# A nanobody interface on a DUF6894 family protein

A tryptophan stood out at this site on the DUF6894 family protein from Microvirga massiliensis. It belonged to a hydrophobic patch, bordered by an acidic helix and an acidic loop. Every structure and outcome here reflects a prediction model's view of the interface, and none was measured in a lab.

Target sequence: MARYFFHLFGGPDVILDEDGIEIGDFEEARTEVKRTIGQLQCEDPAEASKWKGWNLEVVDRFGKVALSISLDEKPERLHSARPQL

Starting nanobody: QVKLEESGGGSVQTGGSLRLTCAASGRTSSIYRMGWFRQAPGKEREFVSGINRSGSYTGYADSVKGRFTISRDNAKNTVDLQMNSLKPEDTAIYYCAASPFPLNSSREEIFSYWGQGTQVTVSS

Structure prediction before any mutation:
Amino acid sequence: MARYFFHLFGGPDVILDEDGIEIGDFEEARTEVKRTIGQLQCEDPAEASKWKGWNLEVVDRFGKVALSISLDEKPERLHSARPQL
Amino acid sequence: QVKLEESGGGSVQTGGSLRLTCAASGRTSSIYRMGWFRQAPGKEREFVSGINRSGSYTGYADSVKGRFTISRDNAKNTVDLQMNSLKPEDTAIYYCAASPFPLNSSREEIFSYWGQGTQVTVSS
């Protein structure tokens, strides 16, 4: 278990995670966060557009960045043989 | 596409209890954190409590710590706020809110979806 902080950065604007979250399986948490943001972008583009230019940065208790996700970008299926991802 | 509906509001005496329920429907897969805000007459809306999808990470405003308990039932897509030891200062419209982001923040900006609110009135 390690504590991580999930900060939002939008150029000069910042929304800090004040308390952090205890995470036992970081890779599982990383996958879930990416999935949830991707679903926001696909399913509610009007709301997602409010976050253009923002990043979600996940930092450990020492301030080291463990993950940075752009809220502008999502996985894009190009030339996929499968009907859904 | 996310719809939030609050219930359980009403009137009680000082020292009483109420349980609020928020039901989420629609495209709920984009919801990570749910919470409650309240707005008293003539005041700005303020954070009351929040809970992550797992139910392991809860937050409370200082004014309600020890009196209010938030819980989440993912099978029902509901979030409850058990409010005990109610005071006249708790009188407000209580709003359910939802965020796609996991961060523990009281900032309204991270909450993308809002209910219409339910009135809680605590009399002396």
């Amino acid at each position: 278990m390690a504590r991580y902080f999930f900060h939002l950065f939008g150029g000069p604007d910042v929304i800090l995670d004040e308390d952090g979250i205890e995470i036992g399986d970081f890779e599982e948490a990383r996958t879930e966060v990416k999935r949830t943001i991707g679903q926001l972008q696909c399913e509610d583009p009007a709301e997602a557009s409010k976050w253009k230019g923002w990043n979600l940065e996940v930092v450990d208790r020492f301030g080291k960045v463990a993950l940075s996700i752009s809220l502008d970008e999502k996985p894009e299926r190009l030339h996929s043989a499968r009907p859904q991802l | 596409q996310v719809k939030l509906e609050e219930s359980g509001g009403g009137s009680v005496q000082t020292g009483g209890s109420l349980r609020l329920t928020c039901a989420a429907s629609g495209r709920t897969s984009s919801i990570y954190r749910m919470g409650w805000f309240r707005q008293a007459p003539g005041k700005e809306r303020e954070f009351v409590s929040g809970i992550n999808r797992s139910g392991s990470y809860t937050g409370y405003a200082d004014s309600v710590k020890g009196r209010f308990t938030i819980s989440r039932d993912n099978a029902k897509n509901t979030v409850d706020l058990q409010m005990n030891s109610l005071k006249p200062e708790d009188t407000a419209i209580y709003y359910c809110a939802a965020s796609p982001f996991p961060l523990n923040s009281s900032r309204e900006e991270i909450f993308s979806y809002w209910g219409q609110g339910t009135q809680v009135t605590v009399s002396s």

Residues are numbered sequentially along each chain, without an antibody numbering scheme. Each mutant was made from, and compared with, the best design so far, called the reference. Changes always refer to the binder.

## The CDR2 rim and the hydrophobic patch

The first mutant carried Y57K in CDR2, where the tyrosine had packed on target I21 and E22 and hydrogen-bonded to the E22 backbone. It ranked about level with the starting design, which remained the reference. The lysine lost those contacts and sat near the like charge of target R3, suggesting that the tyrosine had contributed little.

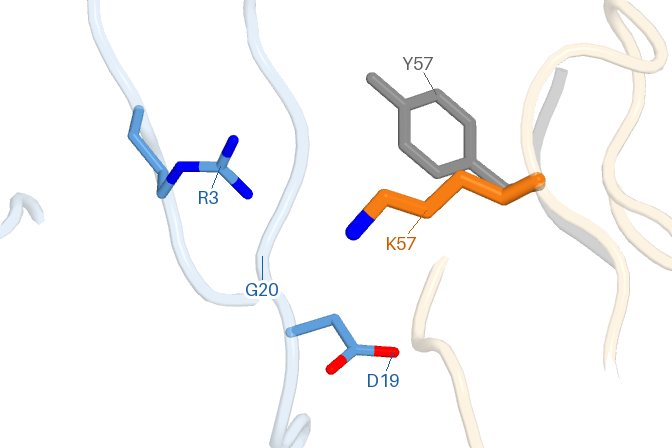
Y57K near target R3, D19 and G20, with the old binder laid onto the new pose, the old side chain gray, the new one orange and target residues blue. In every panel, a dashed line is a polar contact in that particular model; the discussion ignores those that don't recur across predictions.

F101V shrank a CDR3 residue that had rested against target L8, W51 and L71. The change was predicted to be damaging and was dropped. Valine reached only W51, while binder P102 shifted from target F6 toward the helix and binder L103 lost target I15 and D17. The large ring probably both filled the patch and positioned its neighbours.

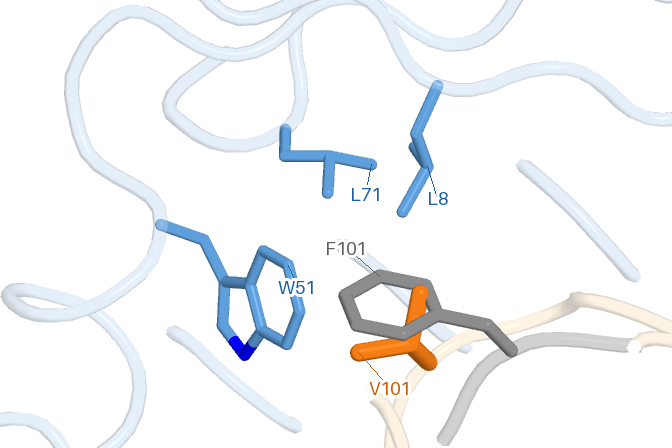
F101V with target L8, W51 and L71.

Further along CDR3, I110F replaced an isoleucine that had packed on target I15. This mutant ranked far worse, and the model could not place it reliably. A rigid ring may have been too bulky there, though no dependable contacts were available to show it.

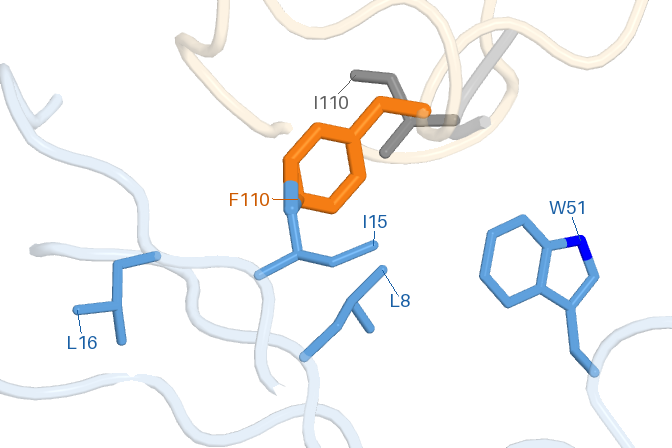
I110F with target L8, I15, L16 and W51.

The next mutant combined S29A, Y57I and L103R. Binder S29 in CDR1 had hydrogen-bonded to target E43, Y57 had lain on the rim, and L103 had packed on target F6, L8, I15 and D17. The combination was predicted to be severely damaging, with no trustworthy pose. Burying a charge among hydrophobic residues made L103R a plausible cause, but it was never tested alone.

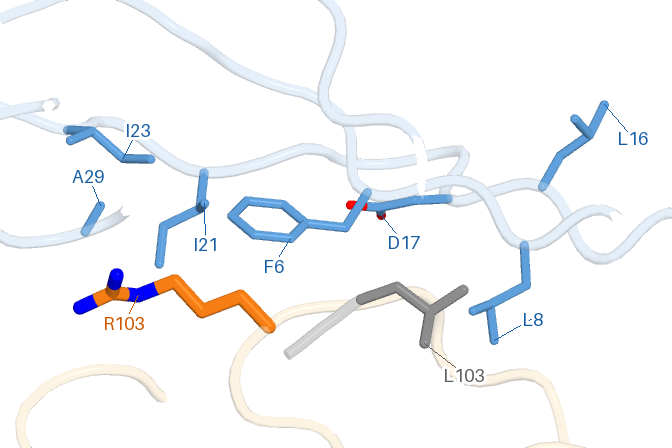
L103R with target F6, L8, L16, D17 and I21.

## The acidic helix and the rim

In CDR1, S30R lengthened a residue that had touched target L40. It was predicted to be tolerated, without displacing the reference. The arginine formed salt bridges with target E43 and D44, while binder P100 lost its packing on L40. Exposed charge pairs compete with water, which may be why these brought no net gain.

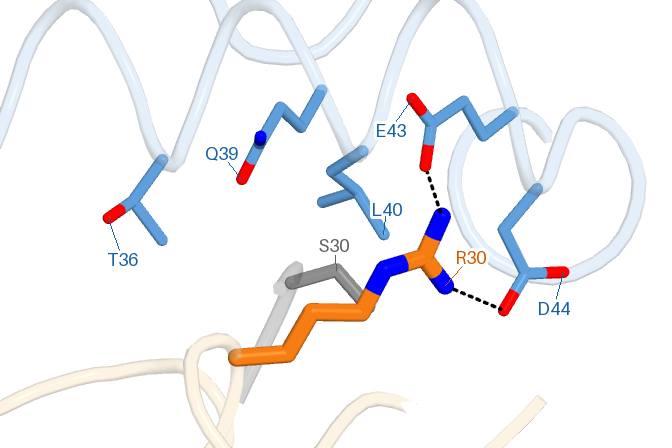
S30R with target T36, Q39, L40, E43 and D44.

Y57R again removed the tyrosine from target I21 and E22. The ranking hardly moved, so the change was left behind. Like lysine, arginine ended up near target R3, supporting the view that this position was permissive.

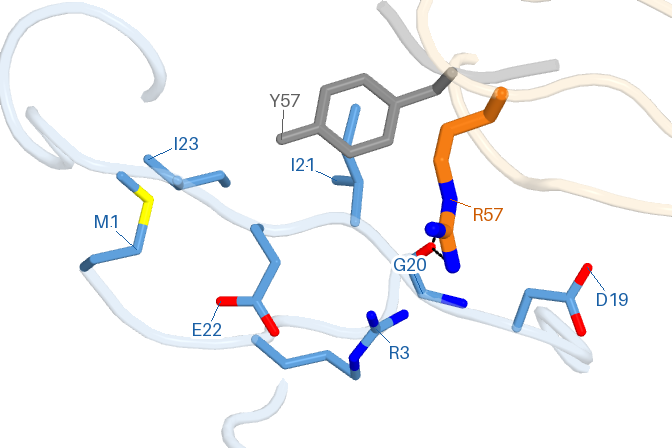
Y57R with target R3, D19, G20, I21 and E22.

R27K, Y57D and P100Y came together. Binder R27 in CDR1 had packed on target E43, Y57 on I21 and E22, and P100 in CDR3 on L40. The set was predicted to be neutral and was not kept. The lysine formed a salt bridge with E43, the aspartate only grazed the rim, and the new tyrosine covered target T36 and L40. Gains and losses may have cancelled.

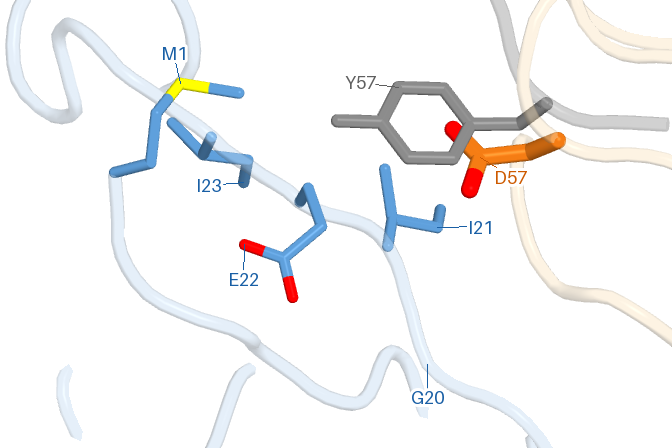
Y57D with target G20, I21 and E22.

## The aromatic contacts and the CDR3 tip

Another mutant joined Y32F, Y57F and F101N. Binder Y32 in CDR1 had packed on target E32 and T36, Y57 on the rim, and F101 on L8, W51 and L71. It ranked far below the reference, and its placement was uncertain. A small polar residue at 101 seemed the likeliest problem, given the valine result, although the other changes could have contributed.

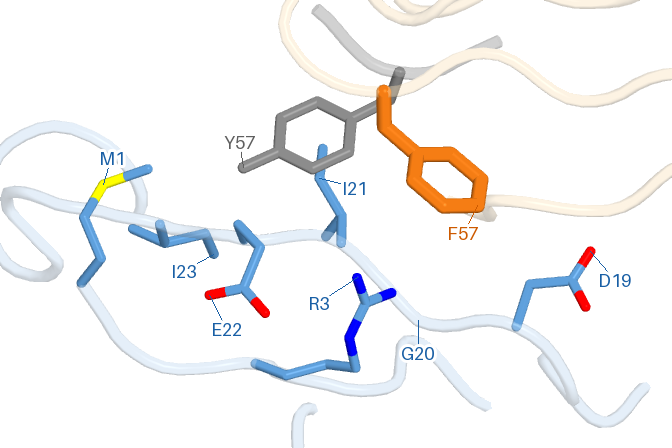
Y57F with target R3, D19, G20, I21 and E22.

Y32T, F101Y and N104W altered two of the same aromatics, along with a CDR3 asparagine that had hydrogen-bonded to target D17, E18 and G20, largely through backbone atoms. The prediction was heavily damaging, with no credible pose. Tryptophan may have disrupted the close fit to the acidic loop, or the added hydroxyl may have suited the hydrophobic patch poorly.

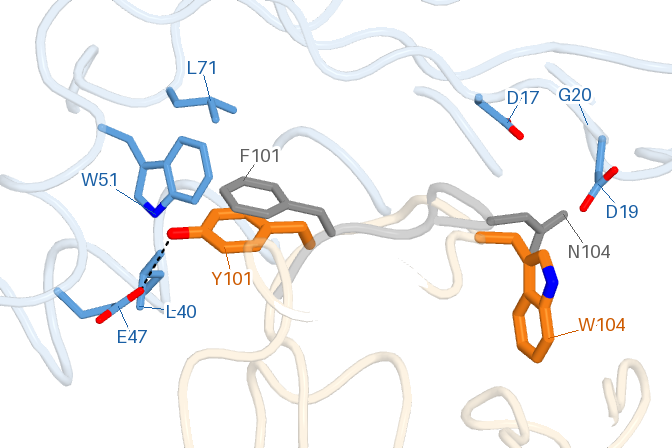
F101Y and N104W with target D17, D19, G20, L40, W51 and L71.

P100R replaced the proline lying on target L40. It was predicted to be advantageous and became the reference. The arginine packed on target T36 and L40 and formed a salt bridge with E47. Tyrosine had made similar packing contacts in a neutral combination, so the added charge pairing probably mattered.

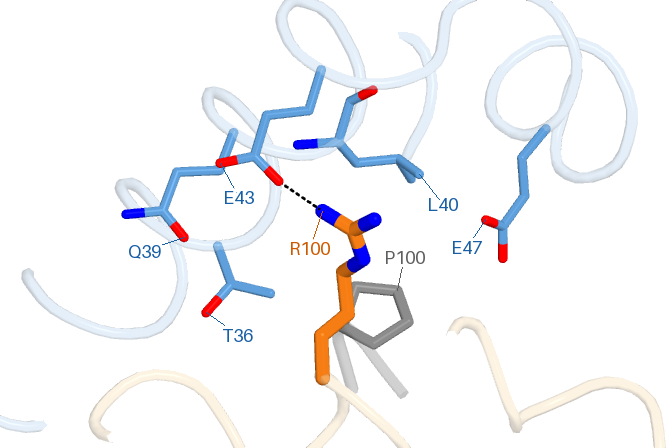
P100R with target T36, Q39, L40, E43 and E47.

Next door, P102L changed a proline that had packed on target F6. This mutant ranked worse and was set aside. Leucine still touched F6, and hydrogen bonds appeared from binder Y32 to target R35 and from binder S106 to target E18. These contacts did not explain the decline.

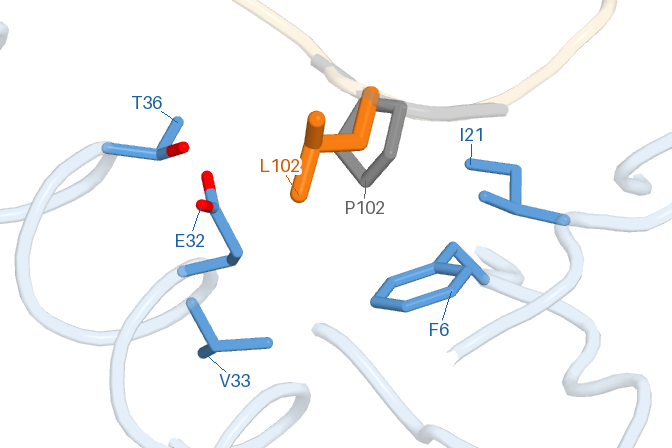
P102L with target F6, I21, E32, V33 and T36.

R33L changed a CDR1 residue that had made no lasting contact with the target. It ranked better and was carried forward. Leucine made no steady contact either, but binder Y32 now packed on target I21. The benefit was presumably indirect, perhaps through the way the binder's loops sat together.

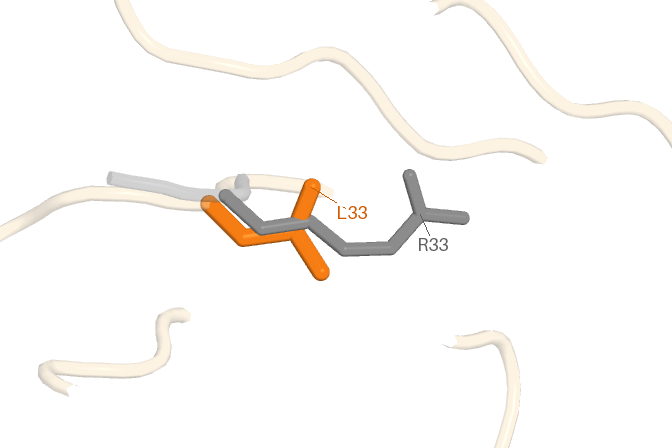
R33L, with no target residue close enough to be drawn.

Y32F, R53P and F101Y were then combined. In the reference, binder Y32 lay on target I21, R53 in CDR2 had no steady partner, and F101 packed on L8, L40, W51 and L71. The mutant ranked far worse and could not be docked with confidence. F101Y had now appeared in two such mutants, which cast suspicion on its hydroxyl, but proline could also have distorted CDR2.

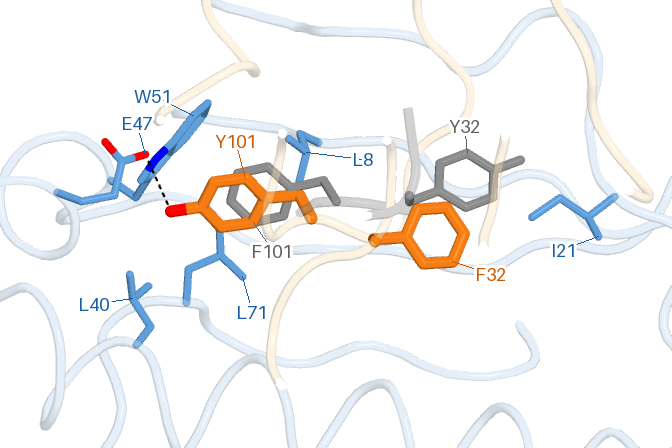
F101Y and Y32F with target L8, I21, L40, W51 and L71.

The following mutant carried S29T, S30R and P102L. Binder S29 by then had no steady contact, S30 only brushed target Q39, and P102 rested on F6. Together the changes were predicted to be advantageous, and all three entered the reference. T29 still had no regular partner, R30 hydrogen-bonded to Q39 and formed a salt bridge with E43, and L102 packed on target F6, I21 and E32. On earlier references, S30R alone had been neutral and P102L damaging. The gain therefore seemed to depend on context, and no single change could take the credit.

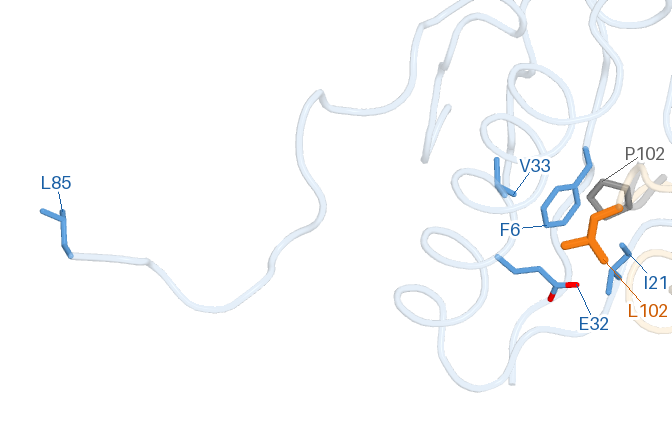
P102L with target F6, I21, E32 and V33.

## The far side of CDR3

S105Y enlarged a serine that had only skimmed target I15, L16 and E18. The change was predicted to be strongly damaging, leaving no reliable pose. A small residue was probably needed where CDR3 ran so close to the target.

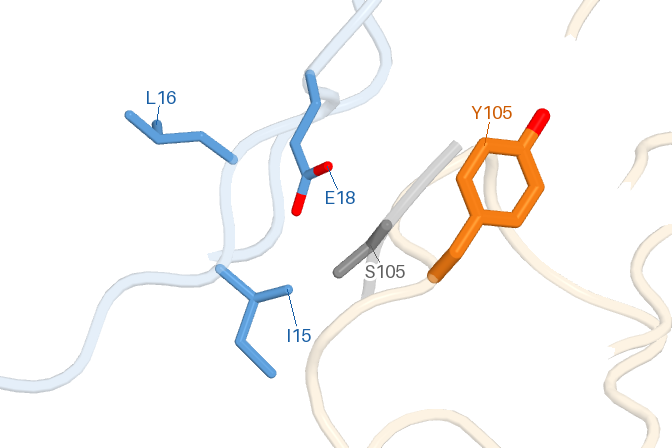
S105Y with target I15, L16 and E18, the mutant laid onto the earlier design's pose.

E109K reversed the charge of a residue whose backbone had hydrogen-bonded to target K50. It was predicted to be tolerated, and the reference stood. The lysine packed on target I15, W51 and W54 and bonded to the K50 backbone, but binder R100 lost its salt bridge with E47, possibly offsetting the new packing.

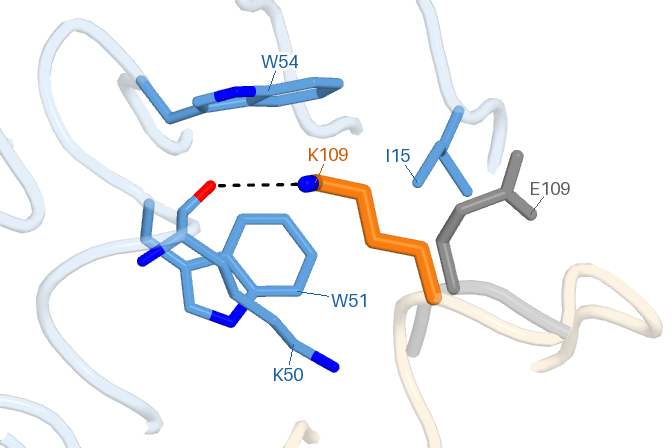
E109K with target I15, K50, W51 and W54.

## The whole interface

The best design carried S29T, S30R, R33L, P100R and P102L. It ranked far better than the start, and its interface was predicted with confidence.

Final nanobody: QVKLEESGGGSVQTGGSLRLTCAASGRTTRIYLMGWFRQAPGKEREFVSGINRSGSYTGYADSVKGRFTISRDNAKNTVDLQMNSLKPEDTAIYYCAASRFLLNSSREEIFSYWGQGTQVTVSS

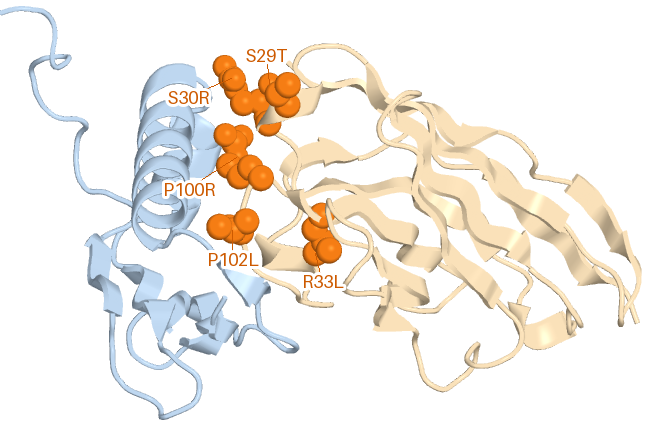
The final complex, with the target pale blue, the binder pale orange and side chains that differ from the start as orange spheres.

The predictions favored a hydrophobic CDR3 tip, with binder F101 on target L40, W51 and L71, and L103 on target F6 and L8. Leucine at 102 suited only the later context. Beside the tip, the best design kept binder N104 and S106 hydrogen-bonded to the acidic loop, a small residue at 105, and I110 on target I15.

Along the acidic helix, the predictions favored arginine at binder 100, reaching target D44 and E47. Binder R27 and R30 paired with target E43, and R53 with E32, although added salt bridges did not always improve the ranking. Leucine was preferred to arginine at binder 33, while positions 57 and 109 accepted changes without gain.

The clearest things to avoid were shrinking binder F101 and placing aromatic rings at 105 or 110. Polar groups at 101, charge at 103 and bulk at 104 also looked risky, though that evidence came only from combined changes.